Biochemist: How does the starting nanobody sit on its target, a glutaredoxin domain-containing protein from Perkinsus?

Target: MSLFPSDTDDEMKALKGASLDEVITARDCVIFSTPACGWCIKAKRFLTEDLMVRCNFYSLHDSPLLARDLINKTGMRTVPNIYIKGRHVGGYDELQKIYRKCRSGDPVDTDQPICDFMARGHDAVLKASE

Starting nanobody: DVQLVESGGGVVQPGGSLRLSCVASGYTSSIAIMGWYRQAPGKEREKVAHINHLGWAQYADSAKGRFTISRDESKNTVYLQMNSLRPEDTAAYYCRAIDRRTRRSYWGQGTLVTVSS

Structure prediction before any mutation:
Amino acid sequence: MSLFPSDTDDEMKALKGASLDEVITARDCVIFSTPACGWCIKAKRFLTEDLMVRCNFYSLHDSPLLARDLINKTGMRTVPNIYIKGRHVGGYDELQKIYRKCRSGDPVDTDQPICDFMARGHDAVLKASE
Amino acid sequence: DVQLVESGGGVVQPGGSLRLSCVASGYTSSIAIMGWYRQAPGKEREKVAHINHLGWAQYADSAKGRFTISRDESKNTVYLQMNSLRPEDTAAYYCRAIDRRTRRSYWGQGTLVTVSS
Repeated sequence: MSLFPSDTDDEMKALKGASLDEVITARDCVIFSTPACGWCIKAKRFLTEDLMVRCNFYSLHDSPLLARDLINKTGMRTVPNIYIKGRHVGGYDELQKIYRKCRSGDPVDTDQPICDFMARGHDAVLKASE
Repeated sequence: DVQLVESGGGVVQPGGSLRLSCVASGYTSSIAIMGWYRQAPGKEREKVAHINHLGWAQYADSAKGRFTISRDESKNTVYLQMNSLRPEDTAAYYCRAIDRRTRRSYWGQGTLVTVSS
């Protein structure tokens, strides 16, 4: 059982056995985590509660082959390990750096899809609530 | 319930400036977004700017470079600094707040801005 629940248990089951690339592209926001990861909790709250966007969470503890493939692909052994719109963000610190540049109006061009995603939750609420 | 009270509207010549204020009161602890909308006579209400509780401001194209939205978290107050005003900015300006928990939208009664020579 994952310490970070996904959107649904059925959605988690449907992705079991998927390749790393399939997991990364299944949703616009994917966070690889482990049980009791404090920075993973901070990343989850920032994205889903503060920015109101939807992310899938996968426990690497439950998927050793996926964990191996993730390290091979990214060179990164730590969590959270974050992908947005199929692009590798990195960990919590990298997420915050990108957010600050989005907020200041000066993102690197290749980060613009990440900025668009991070604005999506509030944009949707603004449109839907009236 | 959340109540919003706007102030700062008035009559100004083209090229002038105004600062609008909106004070939120009531149950404000989960307000995630505050913003300014405007409605000119005979037109639909349109967003001018919004700011989230983390300080990220976003603007309509018509406002970029001339208007600045800011938020005072300690007072649950949002401001719209309007510079280089034009006659087409003439409208009733409305403050909006959105509760992130309930997704409810609250509106003020509006403040009138008139830009005329």

Structural biologist: The structures and rankings here are computed predictions, not measurements. Numbering runs sequentially along each chain. In the binder's CDR2, Leu54 and Trp56 rest against target helices around Phe46, Tyr99 and Met118. CDR1 and CDR3 reach target loops at Met52 and from His122 to Leu126. Each chain has an Arg103, so I specify which.

Biochemist: What happens with I33F+N52G?

Structural biologist: Binder Ile33 in CDR1 touches target His122 and Leu126, while Asn52 in CDR2 hydrogen-bonds to that histidine. The candidate ranks far lower than the start, with no reliable placement. Ring bulk or a looser CDR2 could be responsible.

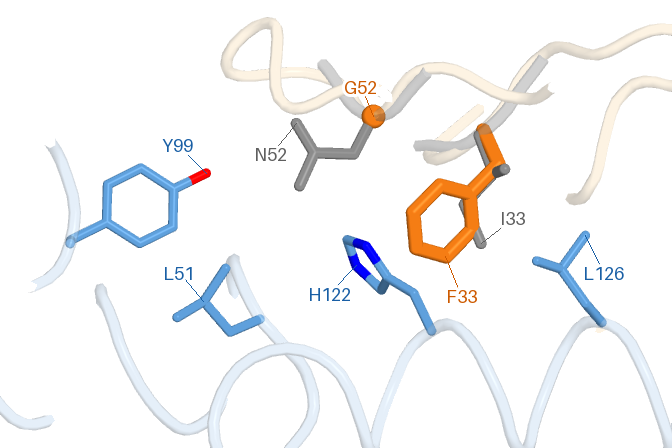
I33F+N52G is overlaid on the earlier pose near His122 and Leu126, with old side chains gray, new ones orange and target residues blue. These views use one predicted model apiece and draw its polar contacts as dashes; the text follows the consensus of the predictions, so the two can differ.

Biochemist: And N52S+W56G?

Structural biologist: Besides Asn52, this changes binder Trp56, which nestles among target Tyr99, Cys102, Arg103, Cys115, Met118 and Ala119. It ranks lower, and its pose is uncertain. Glycine presumably leaves that largely hydrophobic patch uncovered, though the serine may contribute.

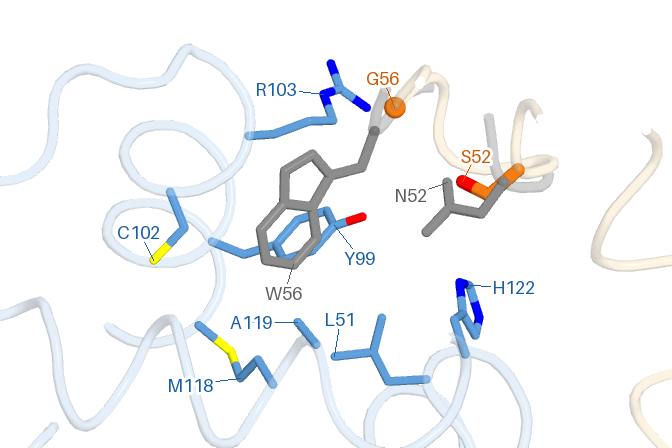
N52S+W56G is shown with target Tyr99, Cys102, Met118 and His122.

Biochemist: What about I33H+I98R?

Structural biologist: Both binder isoleucines touch target Leu126, and Ile98 in CDR3 also meets Val125. The ranking is about level, so the start remains the current lead. In a shifted pose, both new residues contact target Met52, and His33 hydrogen-bonds to the target's Asp50 backbone. Contacts lost at Val125 and Leu126 may offset those gains.

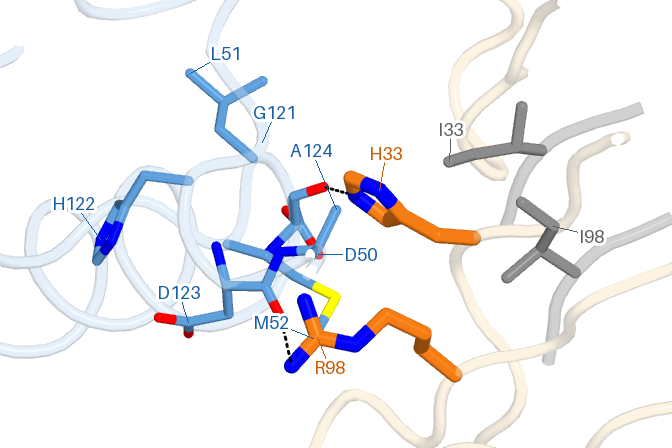
I33H+I98R appears beside target Asp50, Leu51 and Met52.

Biochemist: How does L54F+R103N fare?

Structural biologist: Binder Leu54 lies against target Phe46, Asp50 and Tyr99, and binder Arg103 in CDR3 against Met52 and Val125. This pair ranks far lower, without a dependable pose. Phenylalanine may crowd the helices, or asparagine may be too short to reach the loops.

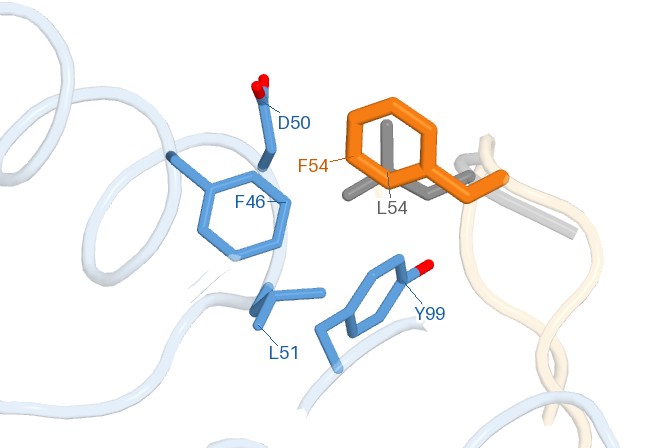
L54F is shown among target Phe46, Asp50, Leu51 and Tyr99.

Biochemist: What does N52L+H53K do?

Structural biologist: These CDR2 neighbours form hydrogen bonds, Asn52 to target His122 and His53 to target Asp50. The candidate ranks far lower and cannot be placed with confidence. Leucine's side chain cannot hydrogen-bond, and lysine may fit Asp50 poorly despite its complementary charge.

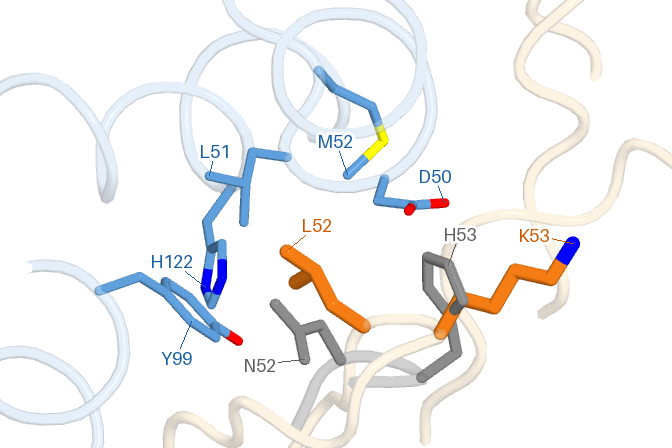
N52L+H53K is drawn with target Asp50, Leu51 and His122.

Biochemist: And A32G+Q58I?

Structural biologist: Binder Ala32 in CDR1 only grazes target His122, as Gln58 in CDR2 does Ala119 and Asp123. This ranks higher and becomes the current lead. Ile58 settles on target Ala119, plausibly a better nonpolar match. The pose also shifts, bringing binder Ile33 and Ile98 onto target Met52, and either mutation could drive that.

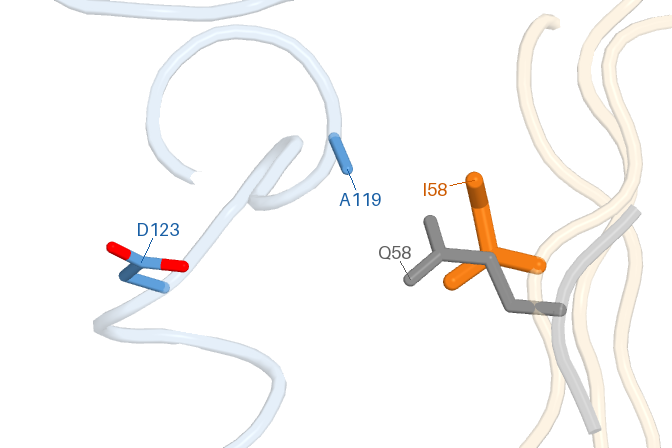
Q58I is shown beside target Ala119 and Asp123.

Biochemist: From there, what about G32D+S105P?

Structural biologist: Binder Gly32 brushes target Met52, and Ser105 in CDR3 brushes Val125. The candidate ranks lower than the current lead. Asp32 hydrogen-bonds to target His122 and Pro105 meets Ser129, but the binder moves, giving up contacts with target Met52 and Glu49. Those may matter more than the new ones.

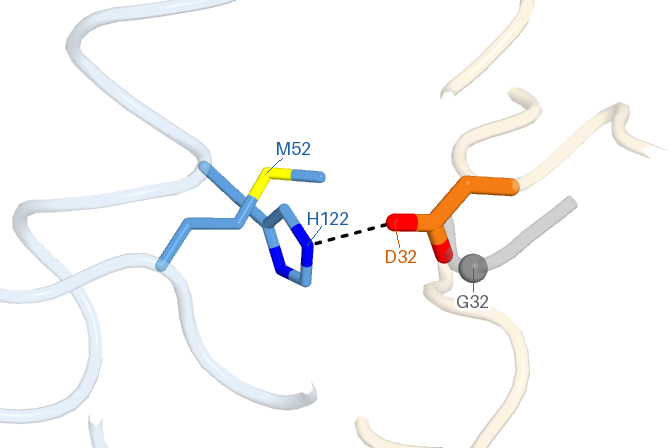
G32D appears with target Met52 and His122.

Biochemist: How about S30R+I98N?

Structural biologist: Binder Ser30 in CDR1 has no consistent partner, while Ile98 rests on target Met52. Ranking higher, this takes over as the current lead. Arg30 remains unengaged and Asn98 still touches Met52. Elsewhere, binder Arg101 gains a salt bridge to target Glu49, and binder Arg103 a hydrogen bond to the Met52 backbone. The benefit may be indirect, through a better-seated CDR3.

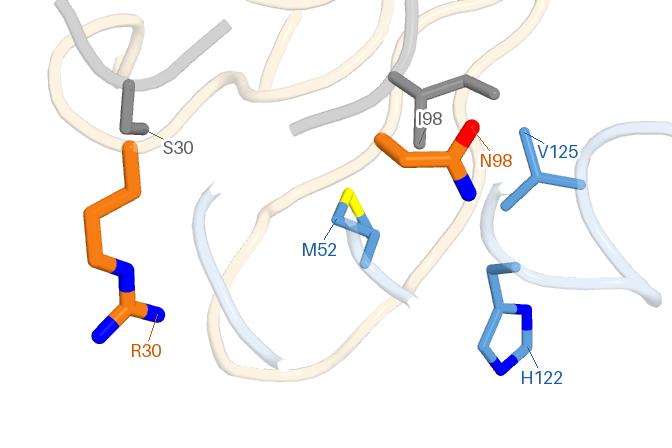
S30R+I98N is shown with target Met52, His122 and Val125.

Biochemist: What comes of W56F+R103T?

Structural biologist: Binder Trp56 covers its helical patch, now including target Leu51. Binder Arg103 hydrogen-bonds to the target backbone at Thr48, Met52 and Val53. The result ranks far lower. Phe56 keeps most of the patch but loses Leu51, and Thr103 touches target Met52 and Val125 without those hydrogen bonds. Either smaller side chain may lack the necessary reach.

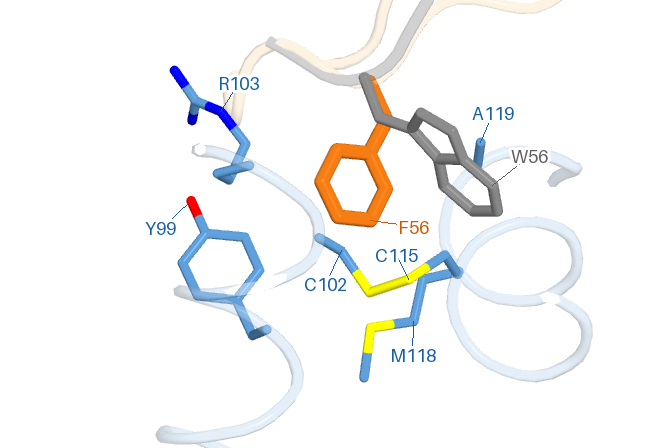
W56F is shown near target Tyr99, Cys102 and Met118, with the old binder overlaid on the new pose.

Biochemist: And L54M+W56I?

Structural biologist: Binder Leu54 contacts target Phe46 and Asp50, next to the tryptophan's patch. This candidate ranks far lower too, and no trustworthy pose emerges. Both replacements are hydrophobic, which suggests that these helices also select for shape.

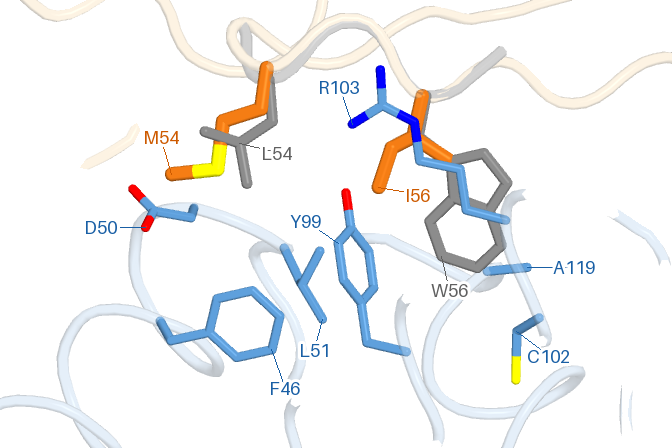
L54M+W56I is overlaid on the earlier pose near target Phe46, Asp50 and Tyr99.

Biochemist: Where does I33M+R96E land?

Structural biologist: Binder Ile33 now touches target Met52 and Gly121, and Arg96 in CDR3 hydrogen-bonds to the target's Lys127 backbone. The pair ranks higher and is carried forward as the current lead. Met33 lies on target Gly121 and His122, and Glu96 on Ala124. The binder's framework joins in: Tyr37 hydrogen-bonds to the Ala124 backbone and, with Arg45, contacts Val125. Together the mutations may let this target loop settle against the framework.

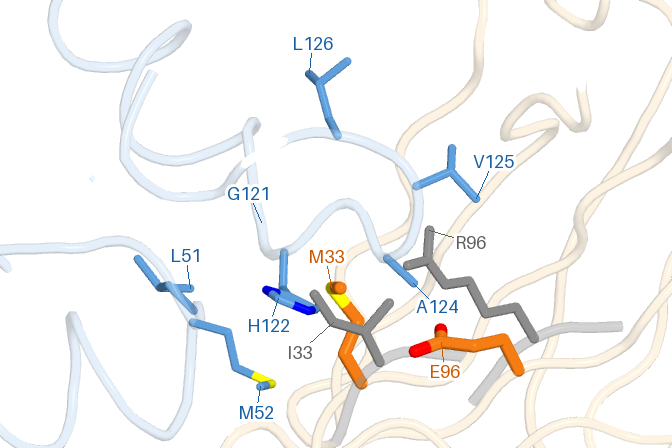
I33M+R96E is drawn with target Gly121, His122, Ala124 and Val125.

Biochemist: What about H50Y+E96Y?

Structural biologist: Binder His50 in CDR2 hydrogen-bonds to the target's Ala119 backbone, while Glu96 sits against Ala124. The candidate ranks far lower. In the altered pose, Tyr50 only skims Ala119, Tyr96 finds no lasting partner, and the framework contacts just gained disappear. The larger rings may leave too little room for the target loop.

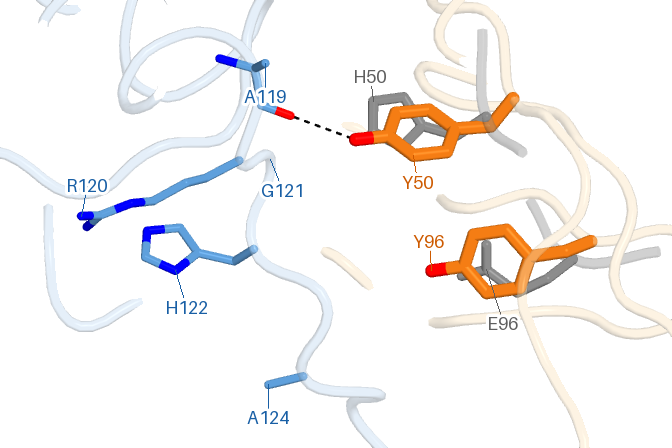
H50Y+E96Y appears near target Ala119, His122 and Ala124.

Biochemist: How does W56R+R103S compare?

Structural biologist: Binder Trp56 still lies among target Leu51, Tyr99 and Met118, and binder Arg103 holds the backbone around Met52. Their replacement ranks far lower, leaving the placement unresolved. A charge probably suits the hydrophobic patch poorly, and serine is unlikely to span arginine's backbone partners.

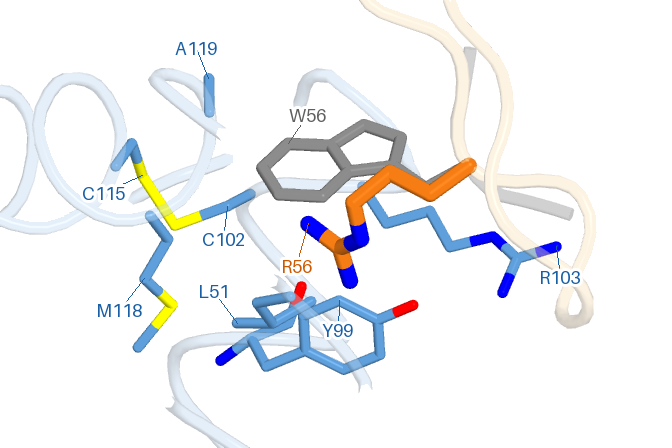
W56R is overlaid on the earlier pose among target Leu51, Tyr99 and Met118.

Biochemist: And N52S+E96R?

Structural biologist: By now binder Asn52 only brushes target Asp50 and Leu51, while Glu96 meets Ala124. This ranks far lower, with no convincing pose. Arginine at 96 is tolerated in earlier leads, so it may conflict with the newer arrangement, or Asn52 may help shape CDR2. The contacts do not settle it.

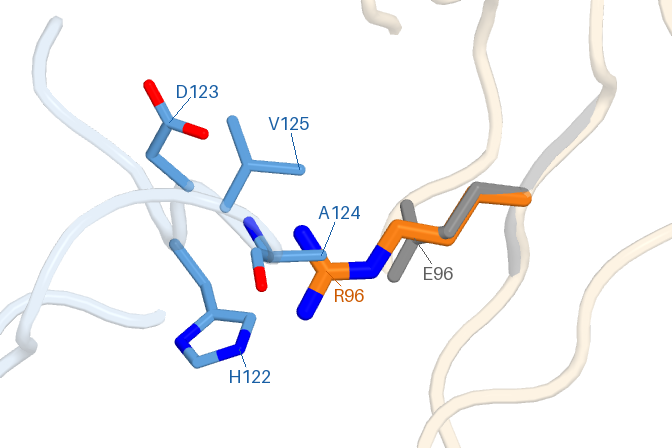
E96R is overlaid on the earlier pose beside target Asp123, Ala124 and Val125.

Biochemist: What happens with H50A+R103G?

Structural biologist: Both binder residues hydrogen-bond to target backbone, His50 at Ala119 and Arg103 at Thr48, Met52 and Val53. Against the current lead, it ranks far lower. Ala50 touches target His122, Gly103 hardly reaches Met52, and the binder shifts, losing contacts with target Ala124. The missing hydrogen bonds probably help set its orientation.

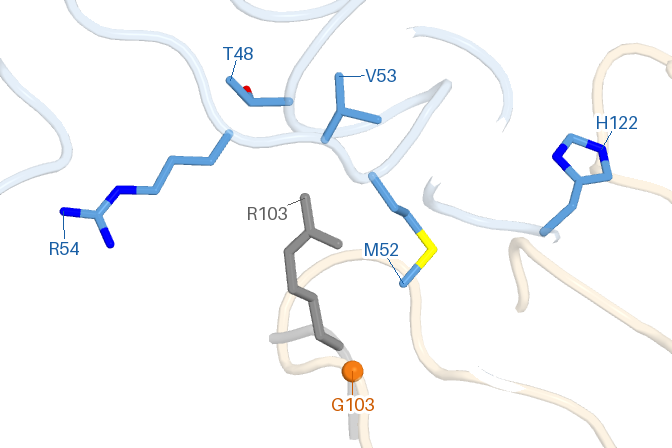
R103G is shown with target Thr48, Met52, Val53 and Arg54.

Biochemist: Which design is best overall?

Structural biologist: The one carrying S30R+A32G+I33M+Q58I+R96E+I98N. It ranks far higher than the start, although confidence in its predicted interface is only moderate.

Final nanobody: DVQLVESGGGVVQPGGSLRLSCVASGYTSRIGMMGWYRQAPGKEREKVAHINHLGWAIYADSAKGRFTISRDESKNTVYLQMNSLRPEDTAAYYCEANDRRTRRSYWGQGTLVTVSS

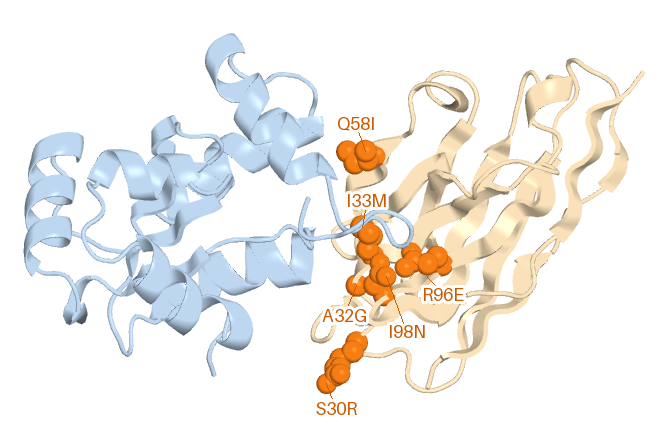
The final complex has the target in pale blue, the binder in pale orange and side chains that differ from the start as orange spheres.

Biochemist: So what does this target want from a binder?

Structural biologist: The predictions favor well-fitted hydrophobic side chains on the target helices: binder Leu54 against Phe46, a large aromatic Trp56 against Tyr99 and Met118, and Ile58 on Ala119. They also favor hydrogen bonds to target backbone, from binder His50 to Ala119 and from the binder's long Arg103 around Met52, with positive Arg101 facing target Glu49. Flexible Met33 together with Glu96 appears to help the binder's framework meet target Ala124 and Val125.

They disfavor combinations that shrink binder Trp56 or Arg103, put a charge at 56, replace Asn52 or Leu54, or place tyrosines at 50 and 96. Since every candidate changes a pair of residues, each single-position preference remains an inference.